# Shaping a helical minibinder against a Psychrosphaera response regulator

This site on a response regulator from Psychrosphaera poses a problem of mixed chemistry. Exposed phenylalanine, methionine and leucine side chains offer a greasy surface, but acidic residues lie right beside them. A binder has to cover the nonpolar atoms without leaving a carboxylate stripped of water and unpartnered.

The target sequence: MKKIKILLVDDEEFNFEMLALSLGERFELCYVSSGQKALQKTIVNKPDILLLDVCMPGIDGYDTCRLLKNTPETSQIPVIMLSGLEAETDKKEGFAAGCDDYVTKPFDMTELIEKIERYTVKKK

The starting binder, 68 residues long: SMSMEEKLRFKTRPLPRNIARLEREIAETRESDMDGKDKEEEIASLERKIVESIITFEKNAAYVIENN

Folding the sequences together gives this model.
Amino acid sequence: MKKIKILLVDDEEFNFEMLALSLGERFELCYVSSGQKALQKTIVNKPDILLLDVCMPGIDGYDTCRLLKNTPETSQIPVIMLSGLEAETDKKEGFAAGCDDYVTKPFDMTELIEKIERYTVKKK
Amino acid sequence: SMSMEEKLRFKTRPLPRNIARLEREIAETRESDMDGKDKEEEIASLERKIVESIITFEKNAAYVIENN
Repeated sequence: MKKIKILLVDDEEFNFEMLALSLGERFELCYVSSGQKALQKTIVNKPDILLLDVCMPGIDGYDTCRLLKNTPETSQIPVIMLSGLEAETDKKEGFAAGCDDYVTKPFDMTELIEKIERYTVKKK
Repeated sequence: SMSMEEKLRFKTRPLPRNIARLEREIAETRESDMDGKDKEEEIASLERKIVESIITFEKNAAYVIENN
């Protein structure tokens, strides 16, 4: 049975290490460390969902989300934004950039898994 | 499921390694030519990352233990 494929875009590798240990048997988890590499990785990897950090050096999460949603090959892939900033102000900018949902870091693993399944189960 | 050996590795290695990296970055920032105000902000940011790493580790560990 093919696992749901998640692409994590986050400049802190520790976050990938933690998610890989907790999610790796349930989901197929892939990783890039920058927004600059996210589009190409998404096109090649074809994930079922993206987890996209807001605060990254270079291209931030909002610009990355806009790029993904404005690119026909990737525009239909659900995007959950991950933020350590104040939720209300970041939510407005995230949804304006086209994201599908939002989770505040440090996130609750149960909440994160429920959201991943919500956006991937609906498409099946 | 995660084996007992994997659970022990989860609890004992990733967090100390990440904290050591962040403390080294703080020391490097203190020794840099960065402007004093920018230096203070960078150190504060790195210190917040240490706290975030601890909380992230604890949340992931609790999930793994409860689901294995």

All structures and outcomes here come from a model, and none has been measured.

At the outset, the binder's first helix lies against target Phe14, Met18 and Leu21. Its second helix also covers Phe14 and Met18, and reaches Ser22, Pro106, Met109 and Ile113. Binder Arg21 and Lys49 pair with target Glu12. Each variant is built on the baseline, the best design so far, and compared with it.

## The rim of the nonpolar patch

P14H/E52A is predicted to impair binding. In the starting design, binder Pro14 rests on target Phe14 and Met18, while binder Glu52 only grazes target Pro106. The model cannot place the variant with confidence, so there are no new contacts to interpret, and neither replacement can be blamed individually.

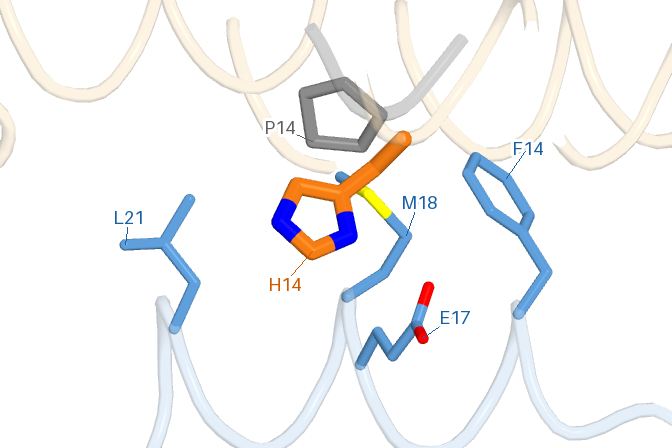
P14H near target Phe14, Glu17, Met18 and Leu21, with the old side chain gray, the new one orange and target residues blue. Throughout, dashed lines are the polar contacts of just the one model drawn; the description keeps to bonds found in a majority of the models.

S1R/M2L, at the binder's N-terminus, is strongly disfavored by the calculation. Binder Met2 lies against target Leu21, and Ser1 brushes target Glu25. An arginine near that glutamate looks reasonable, as does one hydrophobic residue for another, yet no reliable complex emerges. The old contacts do not explain so large a loss.

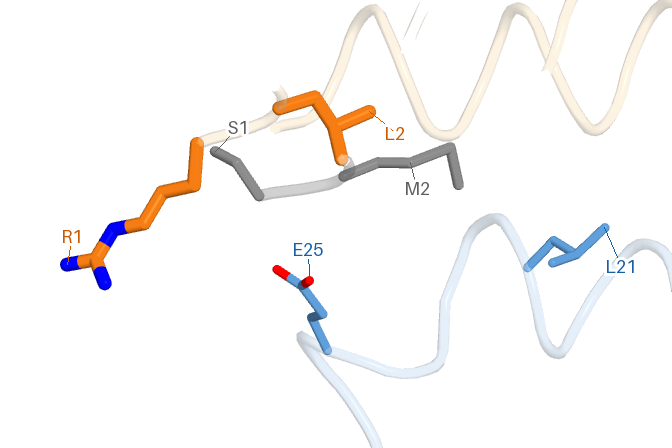
S1R/M2L overlaid on the baseline pose, beside target Leu21 and Glu25.

Y63A, late in the second helix, is expected to reduce affinity sharply. Binder Tyr63 covers target Met109 and Ile113 and hydrogen-bonds to Arg26. Alanine can do neither job, and the binding mode becomes uncertain. Since this is a single replacement, I infer that the large ring helps anchor this end of the interface.

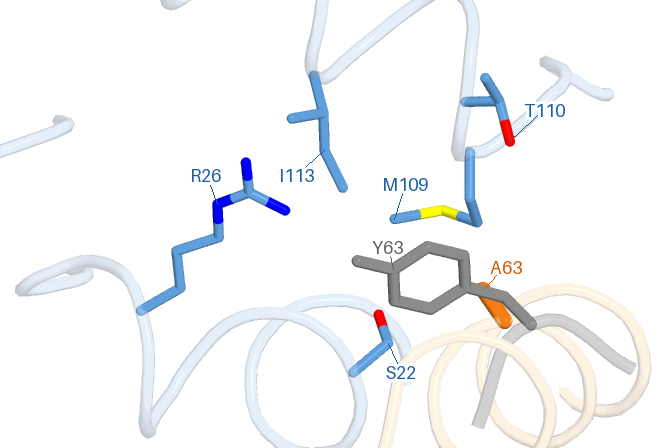
Y63A overlaid on the baseline pose, among target Ser22, Arg26, Met109 and Ile113.

## The first helix along target Phe14 and Met18

N18W is far inferior by the score. Binder Asn18 sits against target Phe14, where tryptophan might seem a natural aromatic partner, but the variant has no well-defined placement. Binder Leu15, Ser53 and Thr56 already surround that phenylalanine, so there may be too little room for an indole.

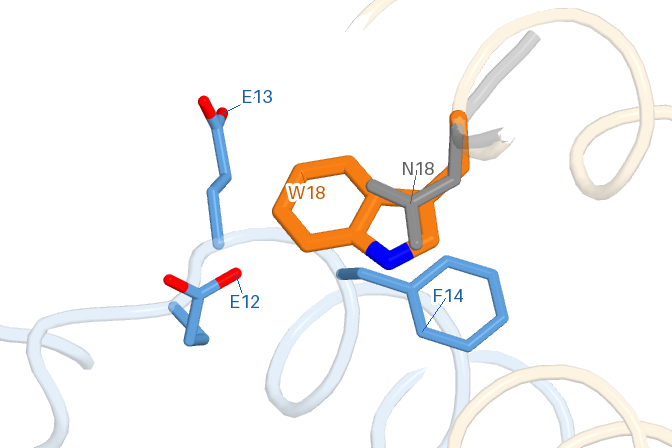
N18W overlaid on the baseline pose, near target Glu12, Glu13 and Phe14.

The calculation also strongly disfavors N18P/I55L, again without settling on a complex. The replacements alter the binder's contacts with target Phe14 and Pro106, respectively. Proline lacks the backbone NH that a helix normally uses and could distort the first helix, although the branching change at position 55 may also contribute.

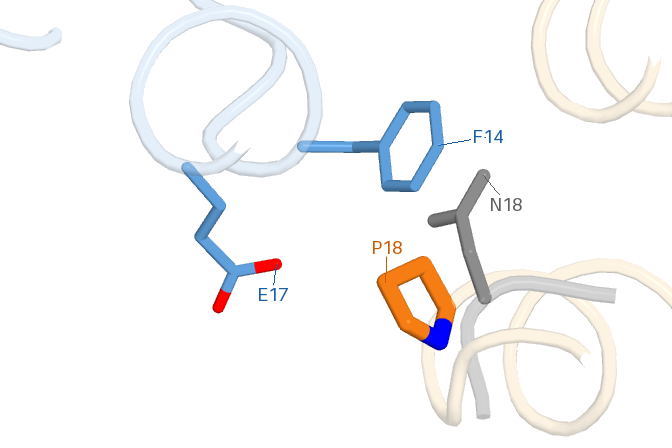
N18P overlaid on the baseline pose, near target Phe14 and Glu17.

K11M/I43V is predicted to improve binding and becomes the baseline. Binder Lys11 has no consistent contact, whereas Met11 settles against target Met18, Leu21 and Ser22. Methionine keeps a long, flexible reach without the charge, which suits this largely nonpolar stretch. Position 43, in the second helix, stays clear of the target with either residue, making Met11 the likelier cause, though it is not isolated.

Elsewhere, binder Lys7 gains a salt bridge and side-chain packing with target Glu25. Binder Lys59 loses its hydrogen bond to the backbone of target Pro106 but now touches Phe107.

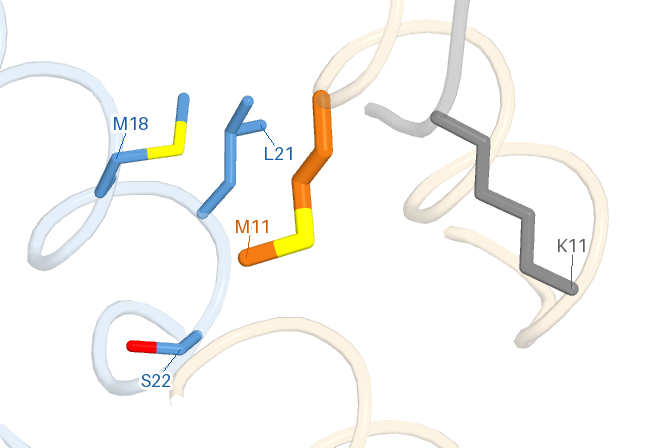
K11M with the earlier binder overlaid on the new pose, against target Met18, Leu21 and Ser22.

With P14Y/R17Y, expected affinity falls steeply. Binder Pro14 contacts target Phe14 and Met18, and binder Arg17 forms a salt bridge with target Glu17. The variant cannot be positioned reliably. Two bulky rings a turn apart may crowd the surface, and the acid loses its counter-charge, but these effects cannot be separated.

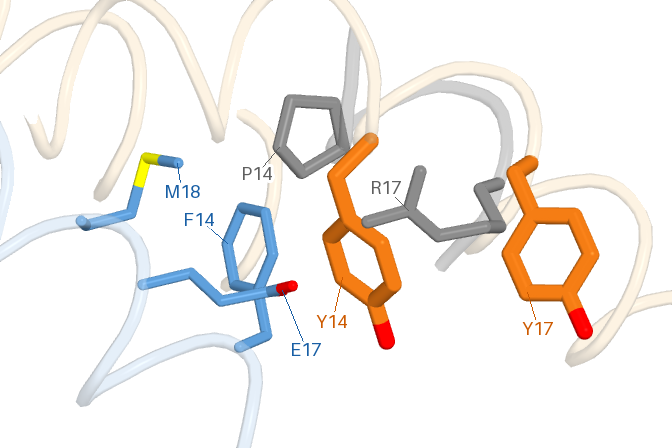
P14Y/R17Y overlaid on the baseline pose, near target Phe14, Glu17 and Met18.

P14H alone is strongly favored by the calculation and is carried forward. Proline's nonpolar contacts with target Phe14 and Met18 give way to a hydrogen bond between binder His14 and target Glu17. A compact, polar ring plausibly suits this boundary between grease and acid, and removing proline may also ease the helix. The gain comes even though binder Arg17 loses its salt bridge, Met11 leaves target Ser22, and Lys7 no longer lies snugly against target Glu25.

The same histidine was part of the unsuccessful P14H/E52A. The difference could lie in that accompanying replacement or in the baseline, which now carries K11M/I43V.

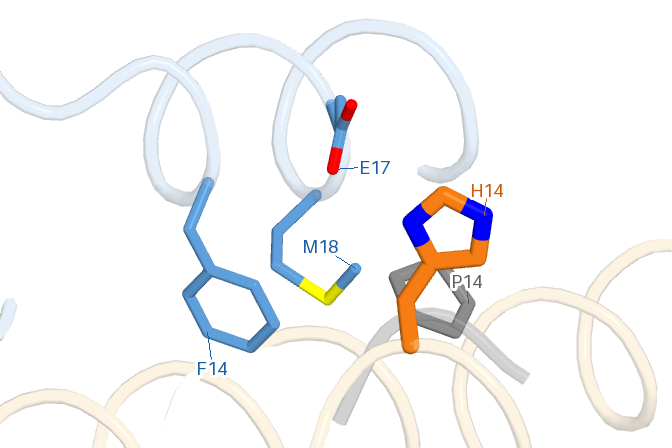
P14H beside target Phe14, Glu17 and Met18.

## The binder's termini

M2L/N68S is superior by the score, and both replacements enter the baseline. Binder Leu2 only skims target Leu21 and Glu25, where Met2 had firmer contact with Leu21. Position 68 has no lasting contact before or after. The added contacts appear elsewhere: binder Met11 regains target Ser22, and binder His14 now leans on target Phe14 and Glu17.

The first helix may be seating better, but the local contacts do not say why. Leucine at position 2 is evidently acceptable here, which casts some suspicion on S1R in the earlier pair, though that baseline was different.

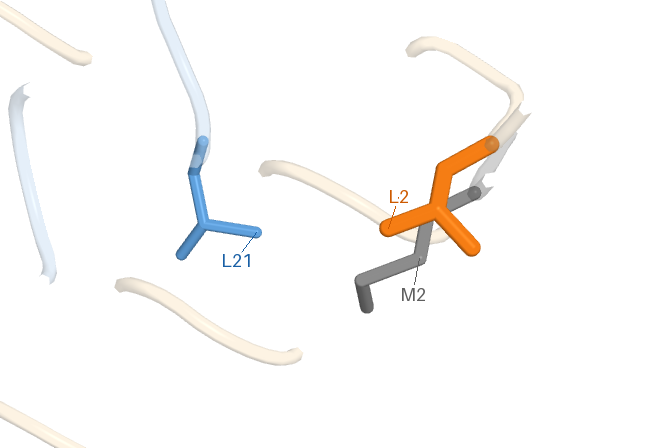
M2L next to target Leu21.

## The target's Pro106 loop and the central patch

K59R leaves predicted binding essentially unchanged and is not retained. In the second helix, binder Lys59 lies against target Pro106 and Phe107, whereas arginine hydrogen-bonds to the backbone of both. Those bonds may simply compensate for lost packing and the cost of desolvating a guanidinium group.

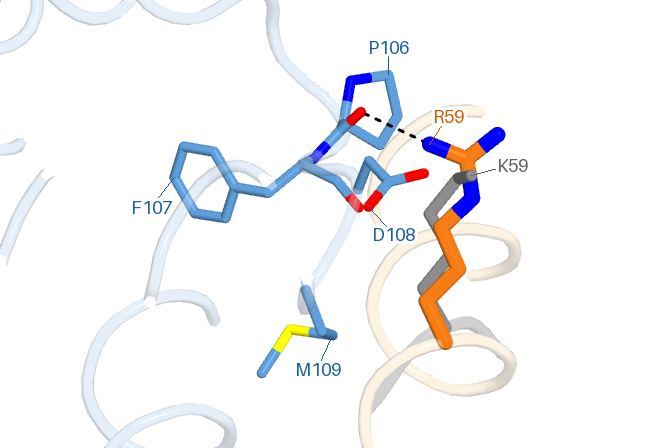
K59R along target Pro106, Phe107, Asp108 and Met109.

M11Y/N60S is predicted to impair binding severely. Binder Tyr11 still meets target Met18 and Leu21 but misses Ser22. Binder Asn60 contacts target Met18, Ser22 and Met109 and hydrogen-bonds to Ser22; the shorter serine retains only Met18, with a hydrogen bond to its backbone.

Binder Lys7 picks up target Leu21, but His14 loses target Met18 and Thr56 loses target Phe14. The center seems to loosen on both helices, and either replacement could be responsible.

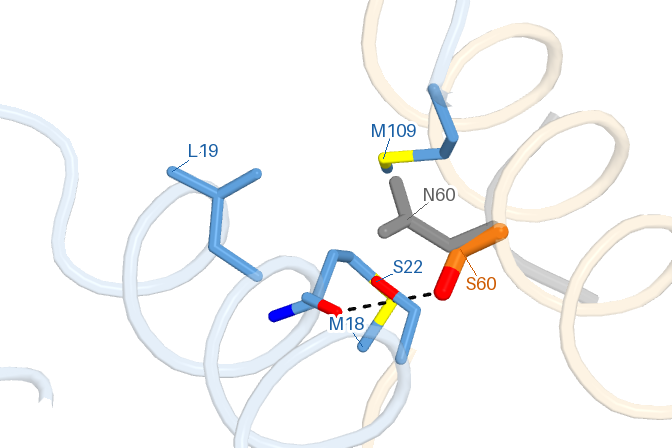
N60S among target Met18, Leu19, Ser22 and Met109.

The calculation is indifferent to E52A, so the baseline keeps its glutamate. Either side chain makes only glancing contact with target Pro106, suggesting that the carboxylate contributes little. This also makes E52A a less convincing sole culprit in P14H/E52A, and hints that the benefit of histidine depends on the surrounding sequence.

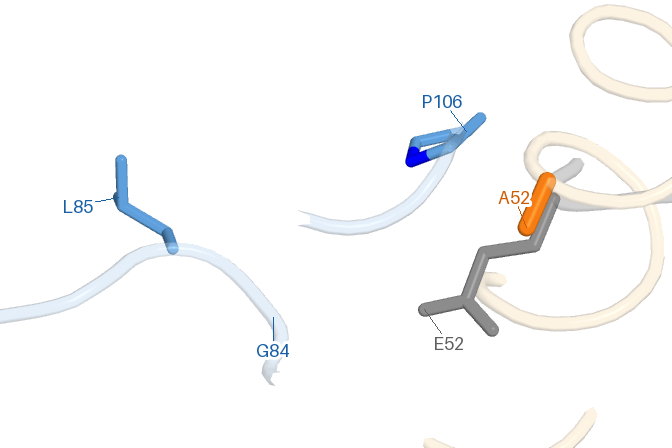
E52A near target Gly84, Leu85 and Pro106.

For M11L, the calculation predicts a large drop in affinity. Binder Leu11 keeps target Met18 and Leu21 but, like tyrosine, fails to touch Ser22. Binder His14 also loses its packing against target Phe14, Glu17 and Met18, and new contacts from binder Lys7 to target Leu21 and binder Phe10 to target Glu17 do not compensate.

Hydrophobicity alone is therefore not enough at binder position 11. Methionine's slender, unbranched chain probably lets the helix sit in a way that branched leucine does not.

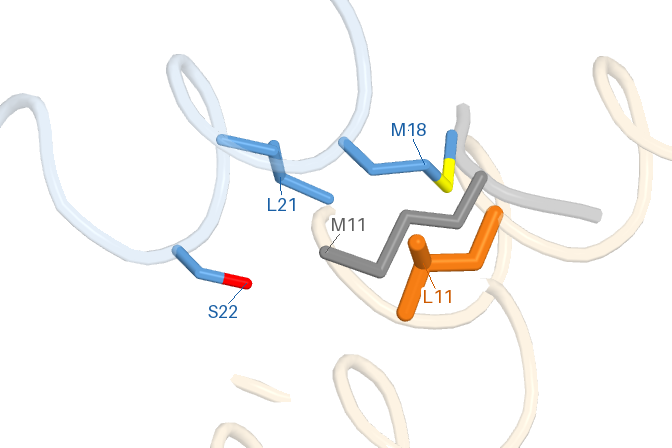
M11L against target Met18, Leu21 and Ser22.

## Around target Glu25, Phe14 and Phe107

K7F/E52Q is heavily disfavored by the calculation, which finds no dependable binding mode. Phenylalanine cannot maintain the salt bridge from binder Lys7 to target Glu25, while glutamine replaces a residue at the fringe of target Pro106. Because position 52 tolerates alanine, I suspect the lysine's removal, although glutamine is not tested alone.

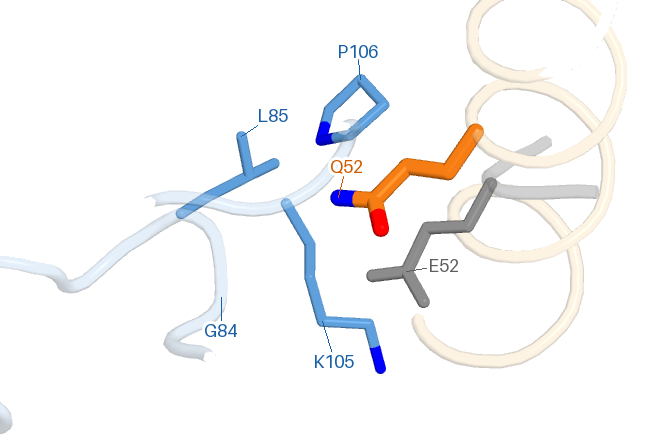
E52Q overlaid on the baseline pose, near target Gly84, Leu85, Lys105 and Pro106.

By the score, F57L/K59P is markedly inferior. Binder Phe57 rests on target Met18, which the smaller leucine scarcely reaches. Pro59 gives up lysine's packing against target Pro106 and Phe107 for faint contact with Phe107 and Met109, and may distort the second helix. The first helix suffers too: binder Met11 loses target Ser22, and His14 loses packing against target Glu17 and Met18. The loss cannot be apportioned between the two replacements.

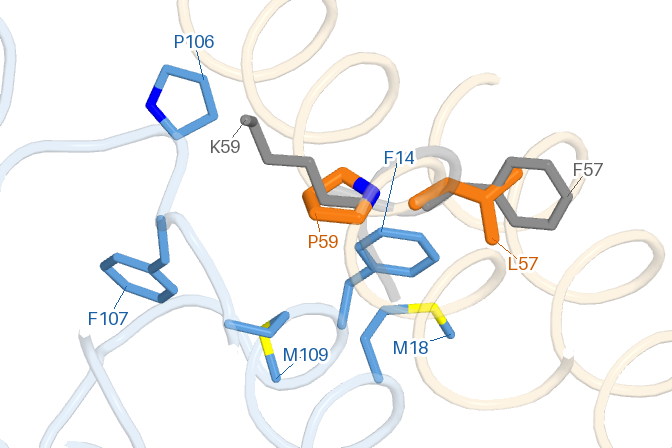
F57L/K59P near target Phe14, Met18, Pro106, Phe107 and Met109.

K7E/L15A is expected to reduce affinity greatly, and its placement is uncertain. Glutamate at binder position 7 would put a like charge beside target Glu25, while alanine at position 15 trims a leucine that covers target Phe14. Both are plausible liabilities. Both variants lacking Lys7 fare badly, but each carries a second replacement.

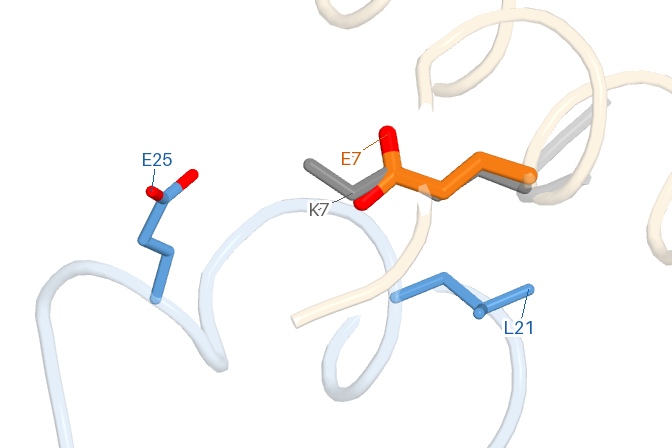
K7E overlaid on the baseline pose, beside target Leu21 and Glu25.

## The interface as a whole

The best design carries M2L/K11M/P14H/I43V/N68S. It is far superior to the start by the score, and its interface is predicted with confidence.

Its sequence: SLSMEEKLRFMTRHLPRNIARLEREIAETRESDMDGKDKEEEVASLERKIVESIITFEKNAAYVIENS

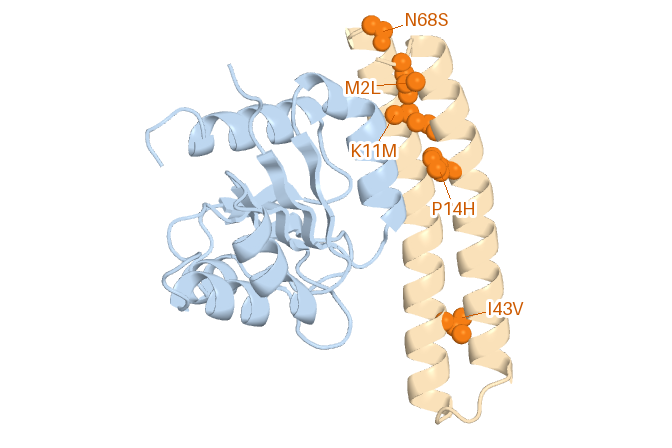
The final complex, with the target pale blue, the binder pale orange and side chains that differ from the start as orange spheres.

The predictions favor close, well-fitted coverage of target Phe14, Met18, Leu21 and Ser22. The clearest preferences are at binder position 11, for flexible methionine over leucine, and at position 14, for a histidine that meets the nonpolar patch while hydrogen-bonding to target Glu17, at least with Met11 present. Position 63 appears to need a large side chain: in the best design its tyrosine covers target Ser22, Leu23, Met109 and Ile113, without the original bond to Arg26.

Binder Phe10, Leu15, Thr56 and Phe57 complete the nonpolar cover, and Asn60 supplies a hydrogen bond to target Ser22. Positive charges answer the acidic rim, with binder Lys7 at target Glu25, Arg21 at Glu12, and Lys49 at Asp11 and Glu12. None of these is replaced on its own, so their individual importance is less certain. Position 59 accepts lysine or arginine, and position 52 glutamate or alanine.

The calculations argue against tryptophan at binder position 18, leucine at 11 and alanine at 63. More tentatively, from paired replacements, they discourage new prolines in the helices, tyrosines at 14 and 17 together, smaller residues at 15, 57 or 60, and loss of the positive charge facing target Glu25.